# Fitting a minibinder to an annelid PCNA-interacting partner

The surface this binder covers is mostly helix, with leucines, tyrosines and arginines exposed and a loop running along one edge. It belongs to the PCNA-interacting partner from Annelida, and our sequence may be just one domain of that protein. The binder, 83 residues long, lays a β-sheet across it.

Target sequence: LKLYAEQLILSYLELLVNSRNELSLATVINVPDRDIDHQSFTHIKHEAAKRNLSIYQTILSFITRIRLGGKSYAPPSDNPLTNHIKGLSEFVDVLNKLHSILEE

Starting binder: SPPPRYKTILEVERDADGDRVLVADHLLRLKSGDWFPLAVGRFNVETGETRASEESLKKNFTEEEIAEMKKEFEEAKKEVAAQ

The two are predicted to dock like this:
């Protein structure tokens, strides 16, 4: 019997090994709660498919574009990620920290 | 031949104001073989504004790789502006 925390850690590790692991991503993206419900996740998945990218790559790219700043950049209003900038940004911060640790 | 150390994905999007924006995603290949987005370049075709992840580029990519990326981006800027 594995503890809940162990399953979350394993899901993060599986995602870091293979960014295309959608089950692992779905498991951790909204834990803690980031206001990314199932419907929103499905829309984000469809957006990634349109771009021919993994969901992970799509999220990282989207947040990085915004973090460049500039007074004239407003993310596309029809991009489903635009409604989840805060939650996705928090998730990206976790992923970046984990990536940095694993490169050691 | 060995797989490349990095790759660049270029696209043109429409921002919320309807401006064409050229975006470059620069991804580094991890030991697992997966691609990790580490740097972005962004050019607004209508306003001329350019932004790039300069600190991340210098931290994660070689000078030769950065020069190659900038050359490719400048060529893409010219192509989009000609449309």
């Amino acid at each position: 019997l594995k503890l809940y925390a162990e399953q979350l850690i394993l899901s993060y590790l599986e995602l870091l090994v293979n960014s295309r692991n959608e089950l692992s991503l779905a498991t951790v993206i909204n834990v803690p709660d980031r206001d990314i419900d199932h419907q929103s996740f499905t829309h984000i998945k469809h957006e990634a498919a349109k771009r021919n990218l993994s969901i992970y790559q799509t999220i990282l790219s989207f947040i990085t574009r915004i973090r460049l700043g500039g007074k004239s950049y407003a993310p596309p209003s029809d991009n489903p990620l635009t409604n989840h900038i805060k939650g996705l940004s928090e998730f990206v911060d976790v992923l970046n920290k984990l990536h940095s640790i694993l490169e050691e | 031949s060995p797989p490349p150390r990095y790759k660049t994905i270029l696209e043109v999007e429409r921002d919320a104001d309807g401006d064409r924006v050229l975006v470059a995603d620069h991804l580094l290949r991890l030991k697992s073989g997966d691609w990790f987005p580490l740097a972005v370049g962004r050019f607004n075709v209508e306003t001329g504004e350019t932004r790039a992840s300069e600190e991340s580029l210098k931290k994660n990519f070689t000078e030769e790789e950065i020069a190659e990326m900038k050359k490719e981006f400048e060529e893409a800027k010219k192509e989009v502006a000609a449309q």

Every structure and binding effect here, however plausible, is computed rather than measured. Each step makes one or more swaps in the binder and is compared with the running best, initially the starting design.

## 1. E11->D

Binder E11, on the first strand, forms salt bridges with target R51 and R65. Trimming it to aspartate is expected to reduce affinity. D11 holds no steady contact with the target, and a few new contacts elsewhere do not compensate. The charge is unchanged, so the shorter reach is the likely problem.

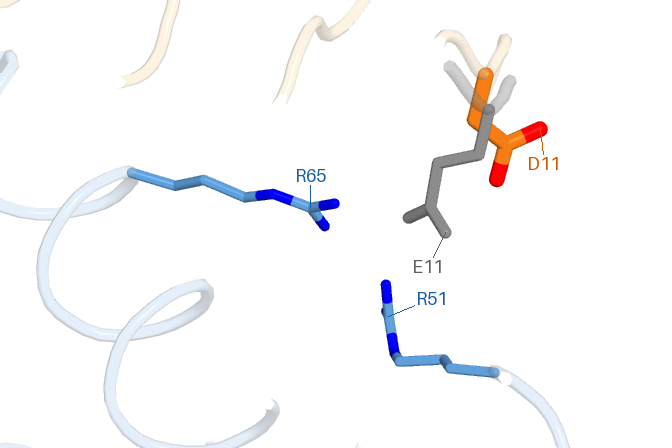
Binder E11->D near target R51 and R65, with the old side chain gray, the new one orange and target residues blue. Throughout, dashed lines are the polar contacts of just the one model drawn; a bond that most other predictions lack is treated as absent in the text.

## 2. D25->N + F36->M

On the second strand, D25 hydrogen-bonds to target S61 and pairs with R65, while F36, on the third, lies against target Y56, L60 and H99. The variant is a poorer predicted binder. N25 keeps the hydrogen bond but loses the salt bridge, and M36 no longer reaches L60. Either loss could be responsible.

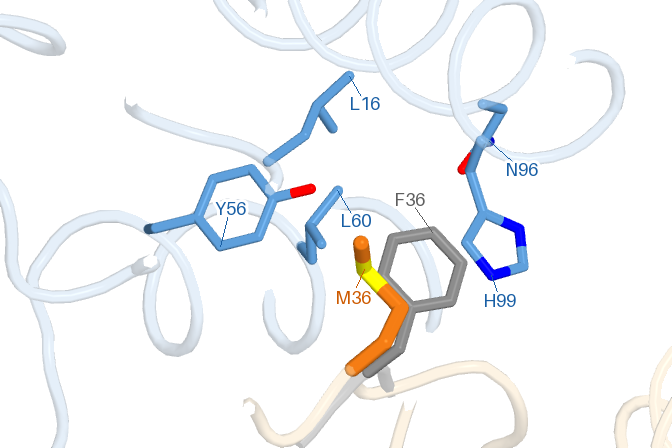
Binder F36->M with target L16, Y56, L60, N96 and H99.

## 3. E11->V

Valine now replaces the glutamate that bridges target R51 and R65. Expected affinity falls sharply, and the binder cannot be placed reliably. A short, nonpolar side chain presumably leaves those arginines with neither a countercharge nor a hydrogen-bond partner at this spot.

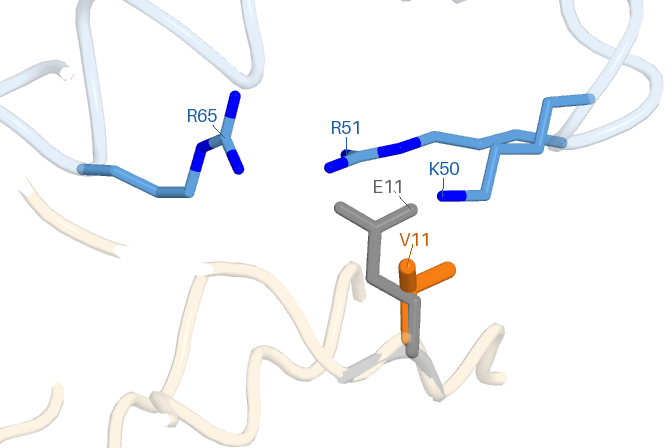
Binder E11->V with target K50, R51 and R65.

## 4. I9->V + E11->Q

I9 only grazes target L53, and E11 has its salt bridges to target R51 and R65. Together these swaps make a poorer predicted binder, with no dependable placement on the target. Glutamine keeps the length of glutamate without the charge, but its effect cannot be separated here from that of V9.

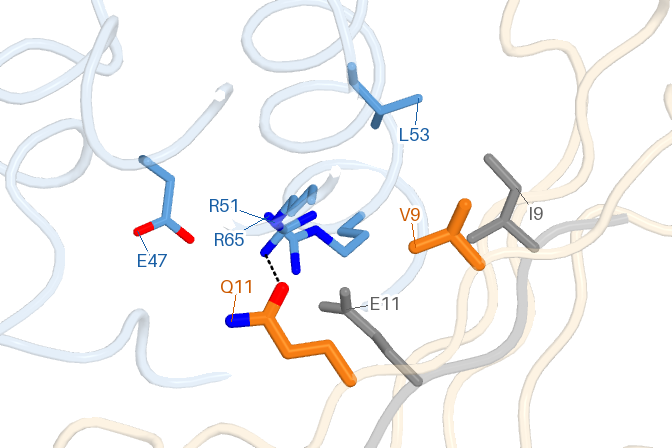
Binder I9->V + E11->Q with target E47, R51, L53 and R65.

## 5. V40->F + R51->E

V40 sits against target T64, R65 and L68, and the binder's own R51, on the fourth strand, also leans on L68. This pair is expected to reduce affinity greatly. No convincing complex emerges, so I can only guess that the phenylalanine crowds the helix or that the charge reversal is poorly tolerated.

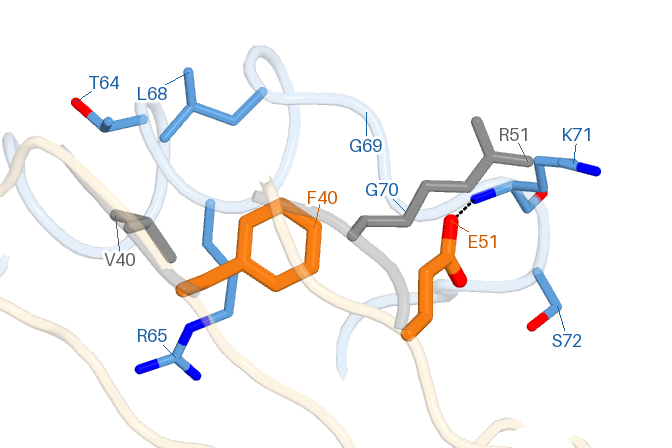
Binder V40->F + R51->E with target T64, R65 and L68 through S72.

## 6. D34->P

D34, on the third strand, nestles against target S19 and hydrogen-bonds to its side chain and backbone. Proline here gives a much poorer predicted binder, whose position is uncertain. Beyond giving up those bonds, proline lacks a backbone NH and may distort the strand.

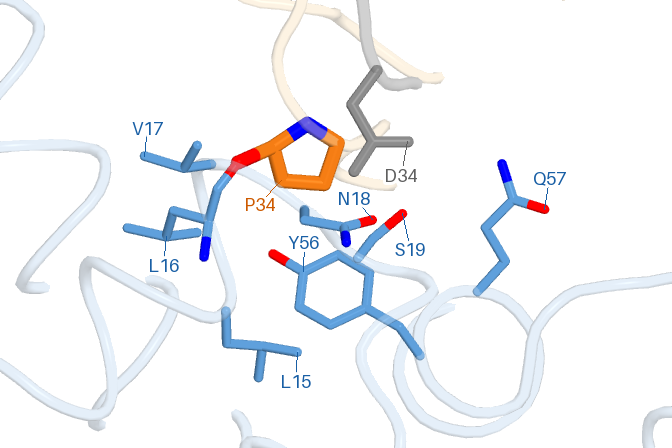
Binder D34->P with target L15 through S19, Y56 and Q57.

## 7. D25->M + E49->K

D25 engages target S61 and R65, whereas E49 just brushes target G70, K71 and S72. Predicted affinity drops steeply, and the model finds no settled arrangement. Both swaps remove an acid facing a basic stretch of the target, a plausible cause, though I cannot divide the blame.

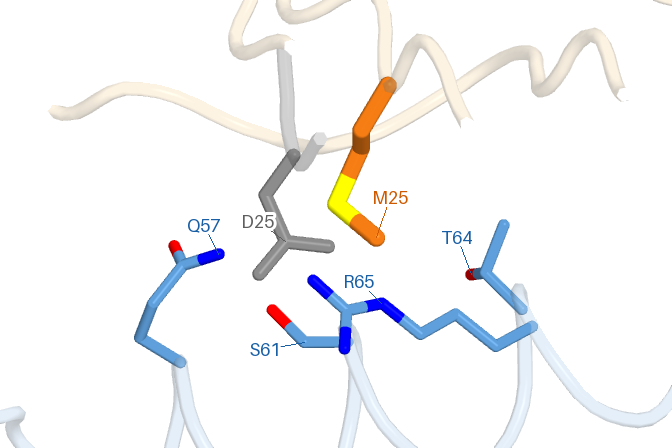
Binder D25->M with target Q57, S61, T64 and R65.

## 8. D15->Y

D15, on the first strand, skims the target loop at S72, Y73, A74 and P76. Tyrosine is expected to reduce affinity severely, and the docking becomes unreliable. The aspartate's faint contacts do not explain so large an effect; perhaps the ring fits badly against the loop.

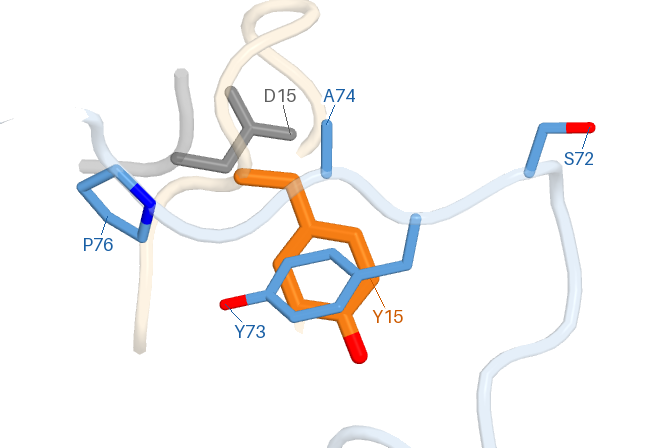
Binder D15->Y with target S72, Y73, A74 and P76.

## 9. P37->I

P37, in the third strand, rests on target Q57 and L60. Isoleucine is expected to enhance affinity, and this design becomes the running best. I37 keeps those contacts and adds S61, although binder L27 leaves Q57 and binder S32 loses its hydrogen bond to target V17. A branched hydrophobic residue probably covers the helix better, and it also suits a strand better than proline does.

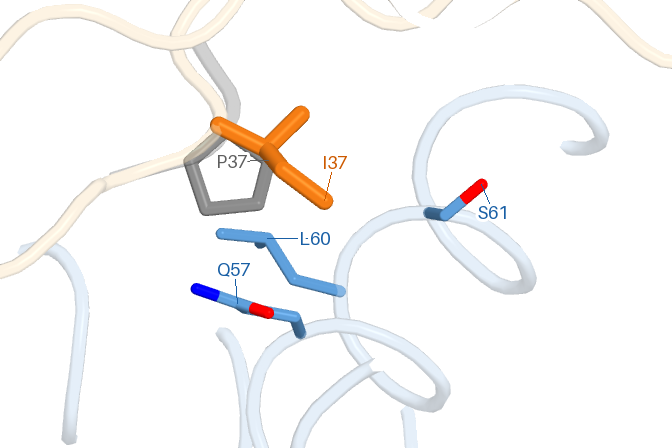
Binder P37->I with target Q57, L60 and S61.

## 10. R14->K + D34->N

R14 makes glancing contact with target P76, and D34 hydrogen-bonds to target S19. The result is a poorer predicted binder than the I37 design. K14 remains peripheral, while N34 trades S19 for the backbone of L16 and V17. That shift is the more visible change, but neither swap is tested alone.

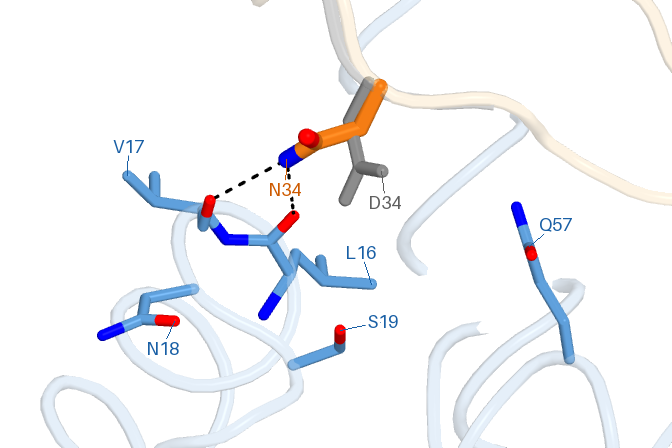
Binder D34->N with target L16 through S19 and Q57.

## 11. V23->F + F36->R

V23, on the second strand, touches target R65, and F36 covers target Y56, L60 and H99. This combination is a better predicted binder, so both swaps join I37 in the running best. F23 spans R65 and Y73, while R36 retains only H99, and binder R42 and E49 shed some contacts. An aromatic ring is a natural partner for arginine and tyrosine, so I suspect F23, though the gain belongs to the pair.

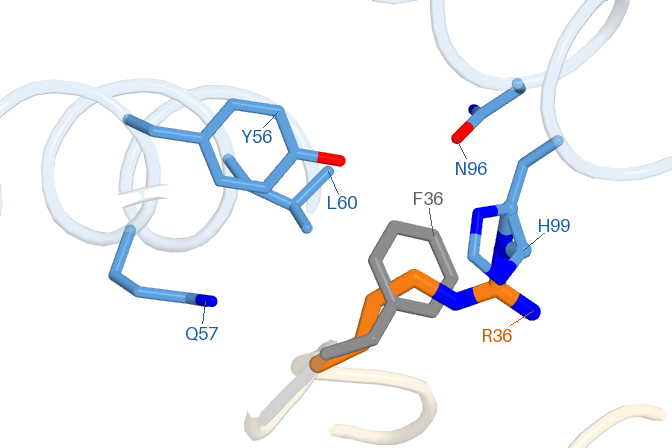
Binder F36->R with target Y56, Q57, L60, N96 and H99.

## 12. D15->R + G41->V

In the running best, D15 lies against target Y73, and G41 is at the fringe of target L68. A large reduction in affinity is expected, with no trustworthy binding mode. Arginine brings positive charge near target K71, and valine adds bulk where there was no side chain; either might upset the fit.

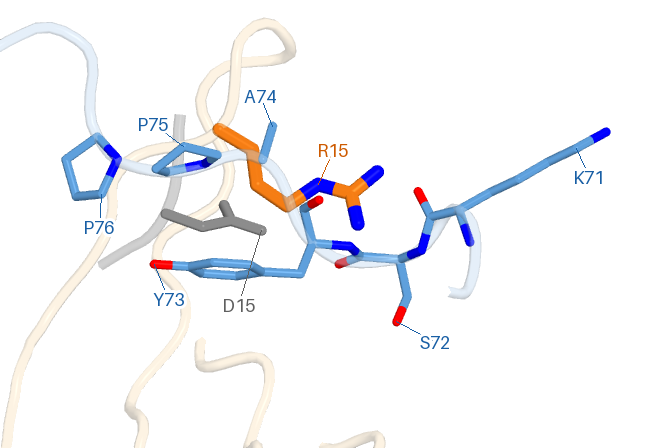
Binder D15->R, with the variant laid onto the earlier design's pose, beside target K71 through P76.

## 13. D15->W + R51->P

D15 again starts against target Y73. Binder R51 hydrogen-bonds to the backbone of target L68 and lies along L68, G69 and G70. These swaps are expected to reduce affinity.

W15 spreads over target F62, R65, I66 and Y73 through P76, but binder E13 and F23 lose Y73, and P51 scarcely reaches L68. The tryptophan may simply displace useful neighbors, or the proline may cost more than the new surface earns.

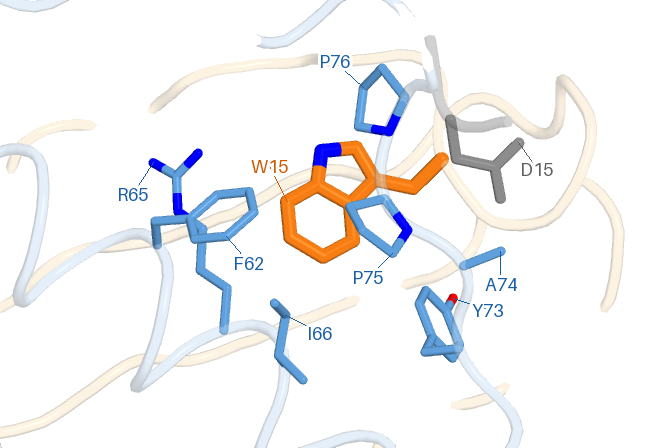
Binder D15->W with target F62, R65, I66 and Y73 through P76.

## 14. F23->K

The F23 ring lies on target R65 and Y73. With lysine there, the design is a far poorer predicted binder. K23 still touches both and even hydrogen-bonds to Y73, but it puts positive charge beside R65, which loses its salt bridges to binder E11 and E13. Repulsion probably disrupts the network around that arginine, something neither valine nor phenylalanine does.

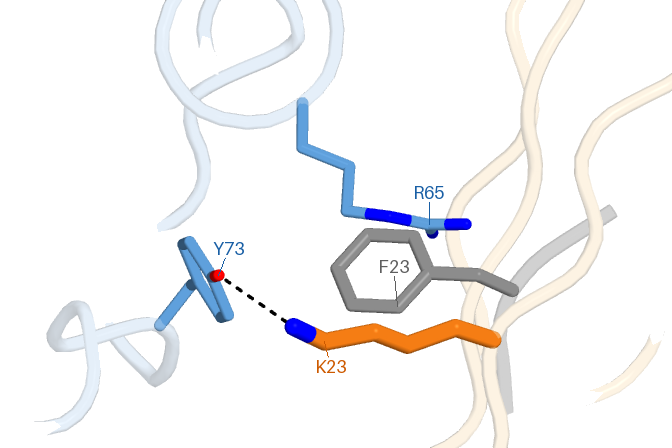
Binder F23->K with target R65 and Y73.

## 15. D34->M + R51->H

D34 is hydrogen-bonded to target S19, and binder R51 runs along target L68 to G70. Changing both is expected to enhance affinity, and both carry forward into the running best.

M34 exchanges the hydrogen bonds for contact with target L16, S19, Y56 and H99, a largely nonpolar patch that should suit a flexible hydrophobic chain. H51 hydrogen-bonds to the backbone of L68 and G70, and binder K31 now reaches target E103. This step alone cannot say which swap matters more.

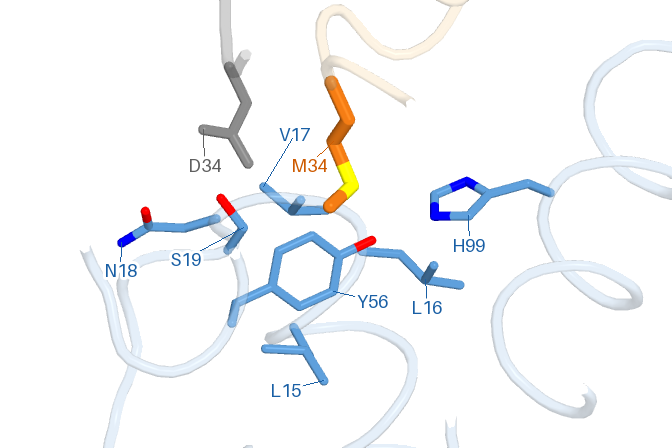
Binder D34->M with target L15 through S19, Y56 and H99.

## 16. E11->Q + R42->M

E11 still bridges target R51 and R65, while R42 hydrogen-bonds to the target's G69 backbone and to S72, and rests on Y73. Expected affinity goes down. Q11 keeps a hydrogen bond to R65. M42 touches R65, G69 and Y73 but cannot replace the arginine's hydrogen bonds, and binder H51 lets go of G70. A looser hold on the loop is a likely cause.

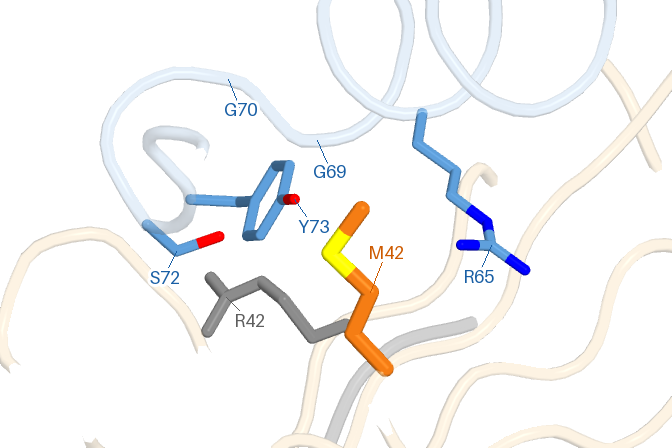
Binder R42->M with target R65, G69, G70, S72 and Y73.

## 17. E11->Q

Here glutamine alone replaces the acid paired with target R51 and R65. Predicted affinity is essentially unchanged, and the running best keeps E11. Q11 hydrogen-bonds to R65 while binder E13 takes over the salt bridge to target R51.

In this background, length and polarity seem sufficient, which fits the earlier losses with shorter aspartate and valine. The result also points to M42 as the liability in step 16.

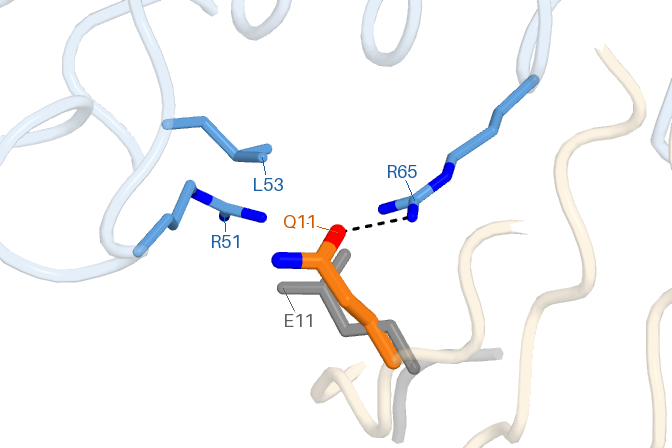
Binder E11->Q with target R51, L53 and R65.

## 18. E11->Q + M34->D

The same swap at E11, facing target R51 and R65, now accompanies a reversal at M34, which covers target L16, S19, Y56 and H99. This is a poorer predicted binder. Q11 behaves as before, and D34 regains its hydrogen bonds to S19 but abandons the wider patch, while binder L30 loses target H99. Since Q11 alone makes little difference, methionine appears to be worth more here than aspartate.

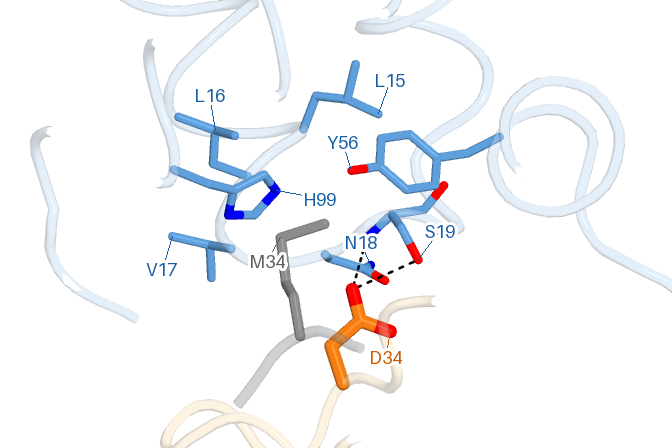
Binder M34->D with target L15 through S19, Y56 and H99.

## What this target wants

The overall best is the design from step 15, carrying V23->F + D34->M + F36->R + P37->I + R51->H. It is a far better predicted binder than the start, and its interface is modelled with confidence.

Final binder: SPPPRYKTILEVERDADGDRVLFADHLLRLKSGMWRILAVGRFNVETGETHASEESLKKNFTEEEIAEMKKEFEEAKKEVAAQ

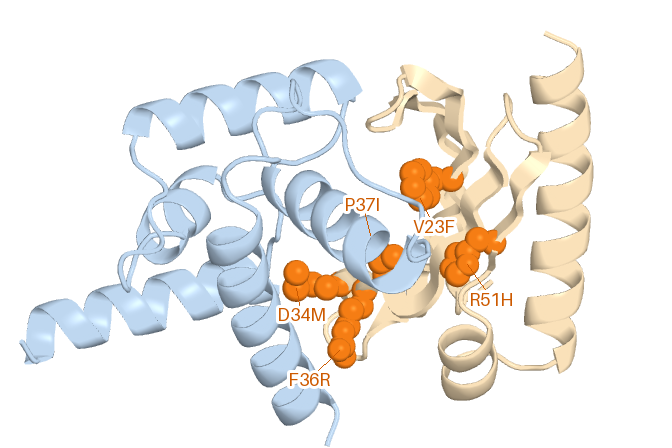
The final complex, with the target pale blue, the binder pale orange and side chains that differ from the start as orange spheres.

The predictions favor surrounding target R65 with acids at binder positions 11, 13 and 25, alongside a nonpolar residue at 23, where phenylalanine also reaches target Y73. Position 11 needs a long polar side chain, with glutamine about as good as glutamate in the final background.

Along the helices they favor hydrophobic cover: I37 on target L60, S61 and T64, V40 on L68, and M34 on the patch around L16 and Y56. At the loop they favor hydrogen bonding, from binder R42 to target G69 and S72 and from binder H51 to the L68 and G70 backbone. Binder R36 meets target N96 and H99, although its own contribution, like that of H51, is never isolated.

The clearest things to avoid are positive charge at binder position 23, short side chains at 11 and proline at 34. Every variant that enlarges D15 or removes the charge from D25 also loses predicted affinity, though mostly in company with another swap.